Q: The target is an ArnR1-like winged helix-turn-helix domain-containing protein from a Candidatus Bathyarchaeota archaeon: MAVNKSSGNSHRGRLDIISDILEASRRKVRKTQLMYRCNLSFKQVEHYLGFLLERKLLCHVDGDPCTFKITSKGERFLQAYKSLLRLMG

The starting binder is a nanobody, numbered sequentially along its chain: QVQLVESGGGLVQAGGSLRLSCTASGRTDGRGFMAWFRQAPGKEREFLATVEWELGDAYYMDSVKGRFTISRDKGKNTVYLQMDSLKPEDTAVYYCTAVTTRPRVRIYWGQGTQVTVSS

How does it sit on the target?

A: All structures and outcomes here are computed rather than measured. The nanobody lies against target helices, with its CDR1 residue Phe33 among target Leu15, Phe77, Ala80, Tyr81 and Leu84. CDR2 forms salt bridges to target Arg14 and Arg55, CDR3 reaches target Arg76, and framework aromatics cover target Leu87 and Met88. This design is the reference, on which mutations are made until a better one replaces it.

Q: Would F33Y with R102I give a stronger or weaker binder?

A: Weaker, by prediction. Binder Tyr33 loses target Phe77 but keeps its other neighbours, and its hydroxyl may suit these greasy surroundings poorly. Binder Ile102 removes a positive charge near target Arg76 but finds no lasting contact. Either mutation could be responsible.

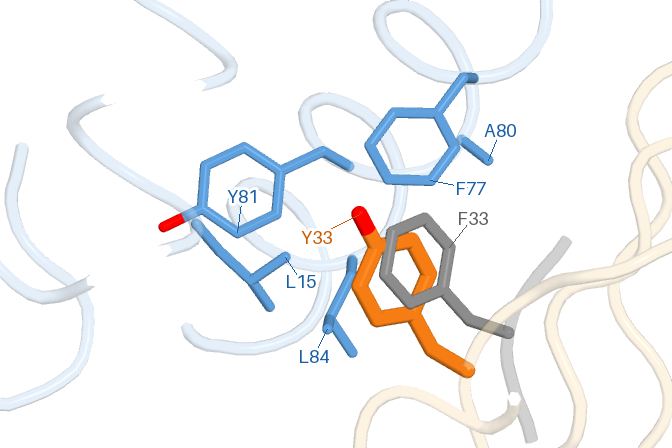
F33Y is shown with the old side chain gray, the new one orange, and target Leu15, Phe77, Ala80, Tyr81 and Leu84 blue. Throughout, dashed lines are the polar contacts of just the one model drawn; the text goes by what most predictions agree on, which may be fewer bonds.

Q: What consequence do F33M and D57Q have for binding?

A: Predicted binding becomes much weaker, with no reliable placement of the nanobody. It gives up both the Phe33 ring and the Asp57 charge that pairs with target Arg14.

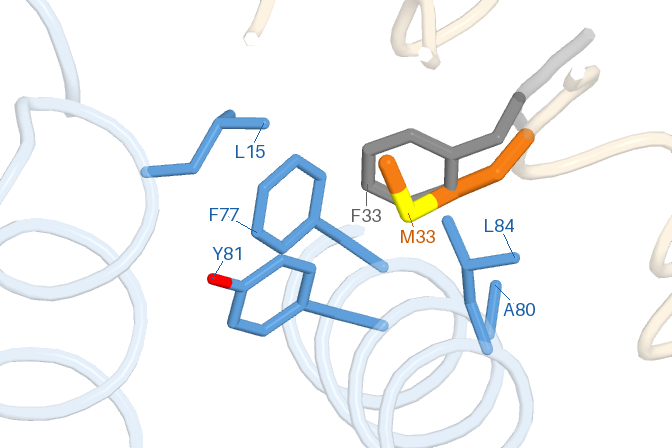
F33M is shown among target Leu15, Phe77 and Leu84.

Q: Would you keep or drop the design with F33A and R102E?

A: Drop it; predicted binding suffers badly, and the docking is uncertain. Binder Glu102 could in principle attract target Arg76, but alanine at binder position 33 probably leaves a hollow.

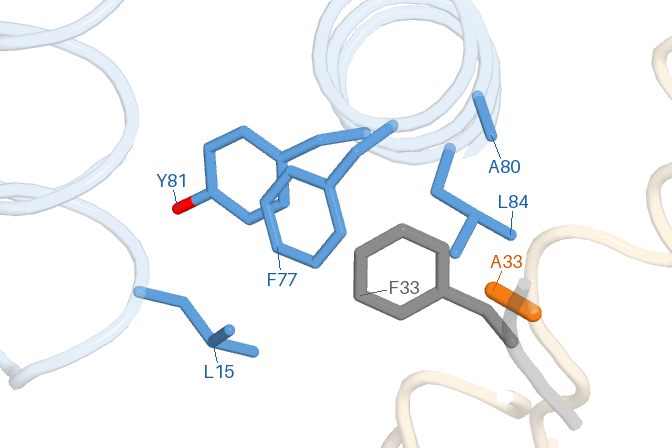
F33A appears beside target Phe77, Ala80 and Tyr81.

Q: After D57N and V105A, does the binder attach better?

A: No, it is expected to attach far less well, and its position is unresolved. Asparagine cannot keep the salt bridge to target Arg14, and alanine trims the CDR3 side chain that meets target Gln79 and Ala80.

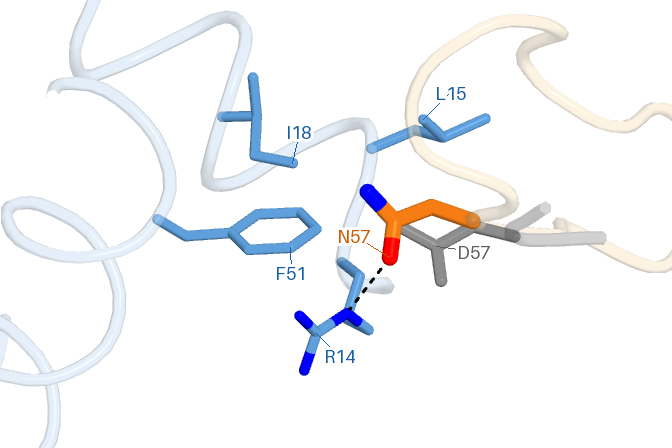
D57N is drawn with target Arg14, Leu15, Ile18 and Phe51.

Q: Do L55H and V99S make the binder stickier?

A: No, much less sticky in the prediction, with no dependable new contacts to read. In the reference, binder Leu55 rests against target Phe51 and Arg55, and binder Val99 against target Ala80 and Leu84. Polar replacements may weaken either patch.

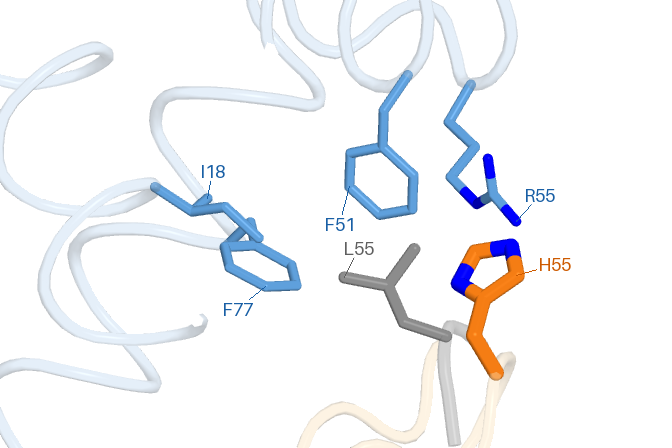
L55H is shown with target Phe51, Arg55 and Phe77.

Q: Is the effect of F33V and V99R on affinity positive, negative or null?

A: Strongly negative, as computed, and no clear arrangement emerges. Both binder positions normally touch target Ala80 and Leu84, so shrinking one and charging the other plausibly disrupts shared packing.

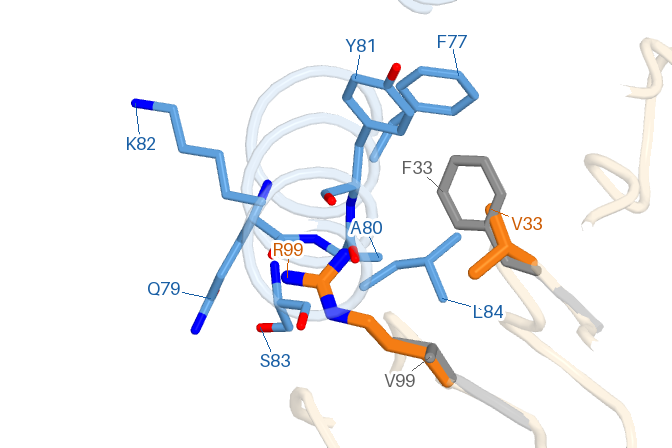
F33V and V99R are overlaid on the reference pose, with target Ala80, Ser83 and Leu84.

Q: With R102Y and V105Y, would you call the binder stronger or weaker?

A: Much weaker, the prediction says. The mutations remove a like charge near target Arg76 and enlarge the side chain facing target Gln79 and Ala80. Two rings might crowd CDR3, but the complex is too uncertain to tell.

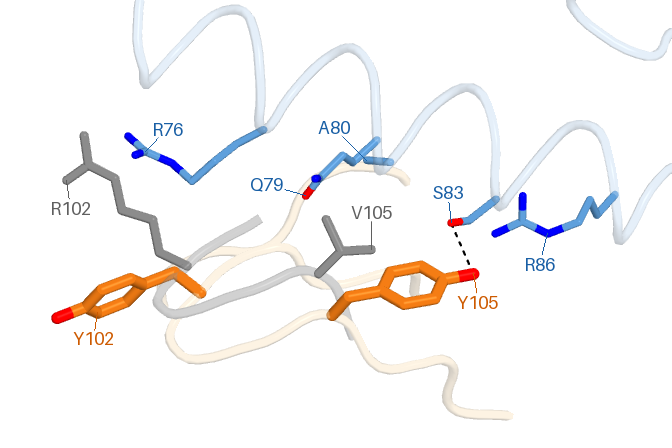
V105Y and R102Y appear with target Arg76, Gln79 and Ser83.

Q: What do F33H and Y59H do to binding?

A: Modelled binding becomes far weaker, without a trustworthy fit. Binder Tyr59 has no stable target contact in the reference, so suspicion falls on the more polar ring at 33, though this pair cannot establish that.

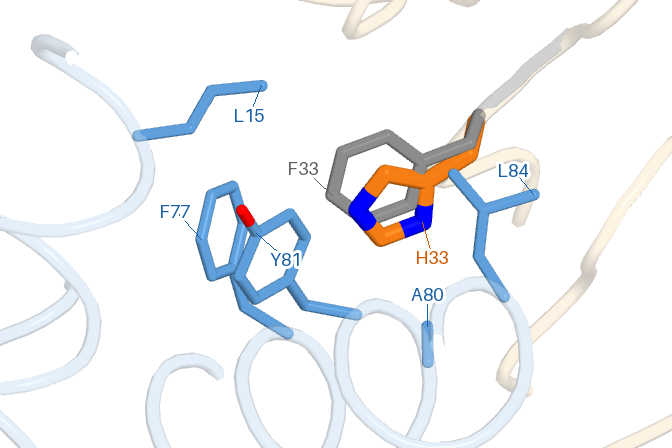
F33H is overlaid on the reference pose among target Leu15, Phe77 and Leu84.

Q: Would you keep or drop E52P with V99L?

A: Either way; predicted binding hardly shifts, so the reference stays. Binder Glu52 touches target Leu15 and Phe77, whereas proline retains only Phe77. Binder Leu99 keeps target Leu84 and trades Ala80 for Ser83. Elsewhere, binder Leu55 gains target Leu57, while binder Glu54 loses its salt bridge to target Arg55. These changes may cancel.

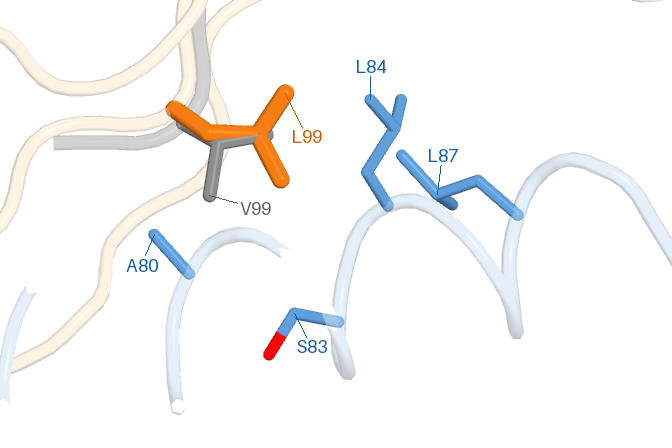
V99L is drawn with target Ala80, Ser83, Leu84 and Leu87.

Q: Does the binder attach better after D57Q and V105H?

A: No, it is predicted to attach about as before, and the reference stands. Binder Gln57 loses the salt bridge but lies against target Arg14 and Leu15. Binder His105 keeps target Gln79, leaves Ala80 and hydrogen-bonds to Ser83 as the nanobody shifts. The bridge therefore seems dispensable in this setting.

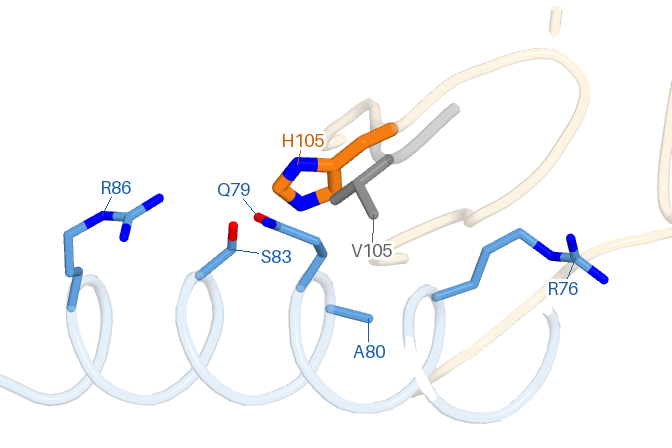
V105H is shown with target Gln79, Ala80 and Ser83.

Q: Do G32Q and D57E make it stickier?

A: Yes, stickier by prediction, and this design becomes the reference. Binder Glu57, one carbon longer than aspartate, keeps the bridge to target Arg14 and also reaches Leu15. Binder Gln32 touches target Ala80 where glycine had no regular partner, while binder Val105 releases that alanine. Added reach at either site could explain the gain.

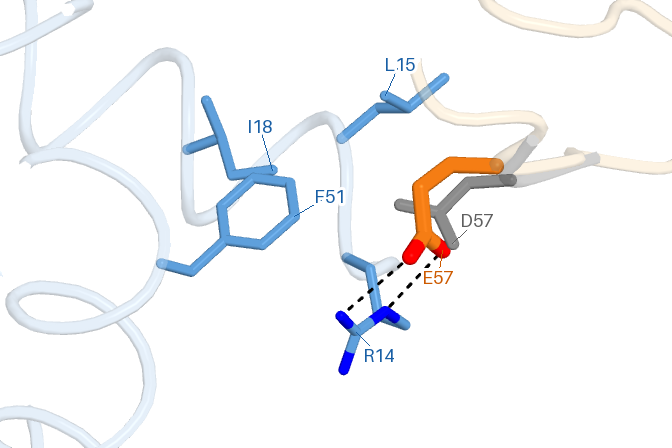
D57E appears beside target Arg14 and Leu15.

Q: On that reference, is the effect of F33W and E52Q positive, negative or null?

A: Strongly negative for predicted affinity. Binder Trp33 has the same neighbours as phenylalanine, binder Gln52 loses target Leu15, and binder Leu55 gains target Phe77. Tryptophan may be too bulky, but these contacts do not explain so large a fall.

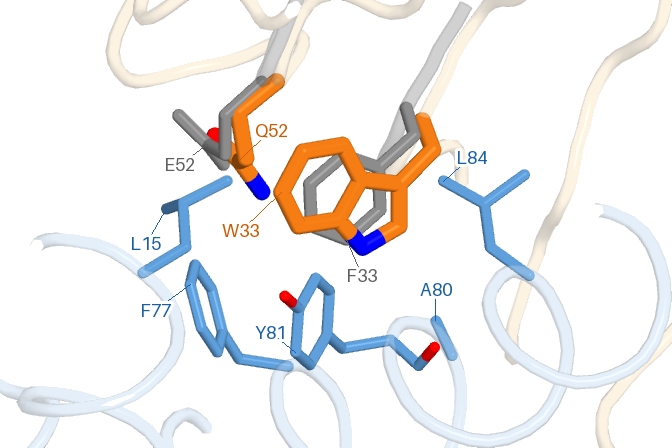
F33W and E52Q are drawn with target Leu15, Phe77 and Tyr81.

Q: Would Y59F with V99Y be stronger or weaker?

A: Far weaker as modelled, with no settled orientation. In the current reference, binder Tyr59 touches target Lys5 and Met88. Losing its hydroxyl might matter, or binder Tyr99 might be too large beside target Ala80 and Leu84.

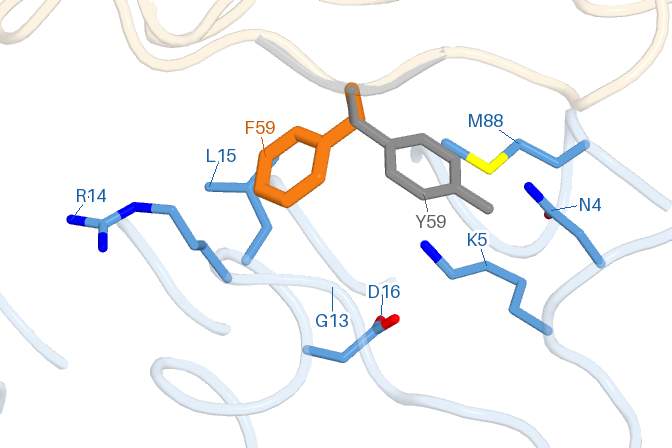
Y59F is overlaid on the reference pose, with target Lys5, Leu15 and Met88.

Q: What consequence do E52L and R102I have?

A: Predicted binding becomes weaker. Binder Leu52 retains target Leu15 and Phe77, while binder Ile102 sheds both the repulsion and the packing with target Arg76. Binder Tyr59 exchanges target Met88 for Leu15, and binder Met61 picks up target Val3. No single cause stands out.

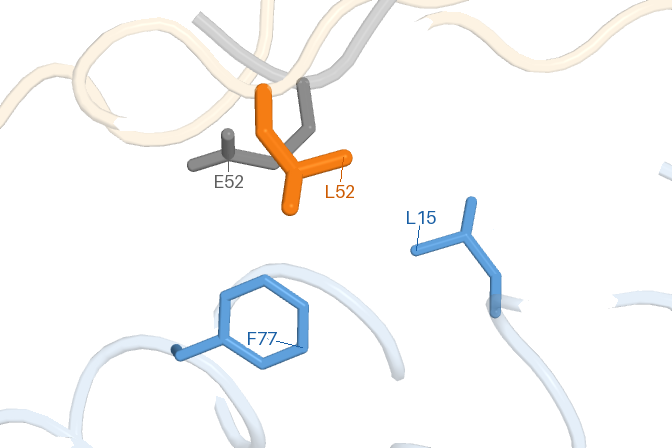
E52L is shown with target Leu15 and Phe77.

Q: Would you keep or drop F33L with R102I?

A: Drop it; expected binding suffers greatly, and the binding geometry is unclear. Binder Arg102's packing against target Arg76 is at stake again. Leucine at 33 is hydrophobic, but may not fill the space beside target Phe77 and Tyr81 as a flat ring does.

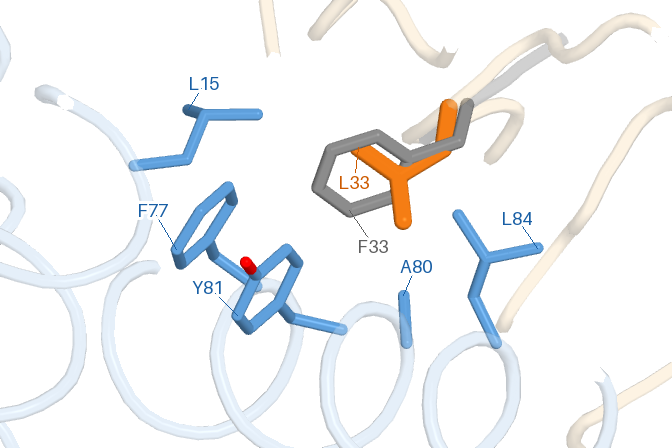
F33L appears among target Leu15, Phe77, Tyr81 and Leu84.

Q: After E52A and T101V, does the binder attach better?

A: Yes, far better in the prediction, making this the reference. Binder Thr101 touches only target Arg76, whereas valine, with a methyl replacing the hydroxyl, also meets Gln79 and Ala80. Binder Ala52 only grazes target Leu15 and Phe77, but may spare the cost of burying a charge there. Binder Gln32 gains target Arg76, binder Leu55 gains target Leu57 and Phe77, and binder Arg102's charge is no longer near target Arg76. Neither mutation can take sole credit.

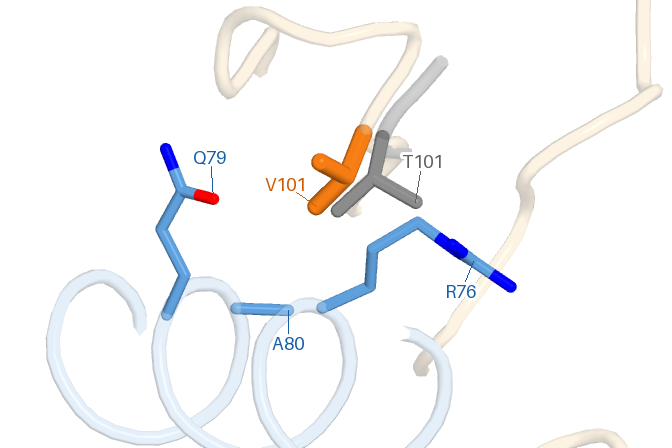
T101V is drawn with target Arg76, Gln79 and Ala80.

Q: Which design is best overall?

A: The one carrying G32Q, E52A, D57E and T101V, which has a confidently modelled interface and is predicted to bind far better than the start: QVQLVESGGGLVQAGGSLRLSCTASGRTDGRQFMAWFRQAPGKEREFLATVAWELGEAYYMDSVKGRFTISRDKGKNTVYLQMDSLKPEDTAVYYCTAVTVRPRVRIYWGQGTQVTVSS

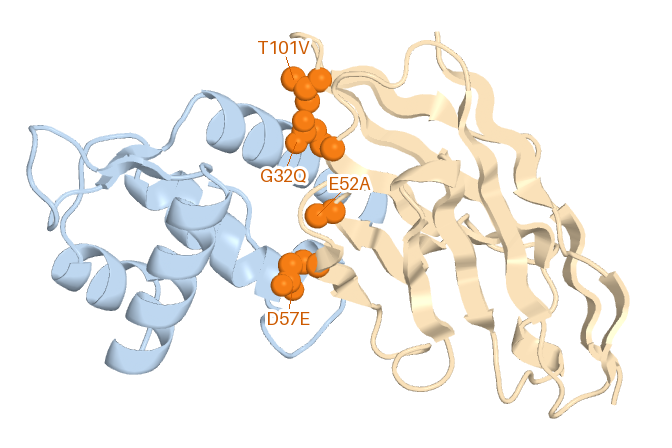
The final complex shows the target pale blue, the binder pale orange, and the mutated side chains as orange spheres.

Q: What does this target want from a binder?

A: The predictions favor closely fitted, largely hydrophobic cover for its helices. That means binder Phe33 amid target Leu15, Phe77 and Leu84, binder Leu55 by target Phe51, aliphatic side chains at binder 99 and 101 near target Ala80, and framework aromatics over target Leu87 and Met88. In the combinations tried, they also favor a small residue at binder 52, glutamine at 32 against target Arg76 and Ala80, and glutamate at 57 paired with target Arg14. Binder Tyr59, Tyr60 and Asp62 add hydrogen bonds to the target's loop at Asn9.

They disfavor replacing binder Phe33 or Arg102, or putting serine, arginine or tyrosine at binder 99. Every such design fares worse, although each carries a second mutation that may share the blame.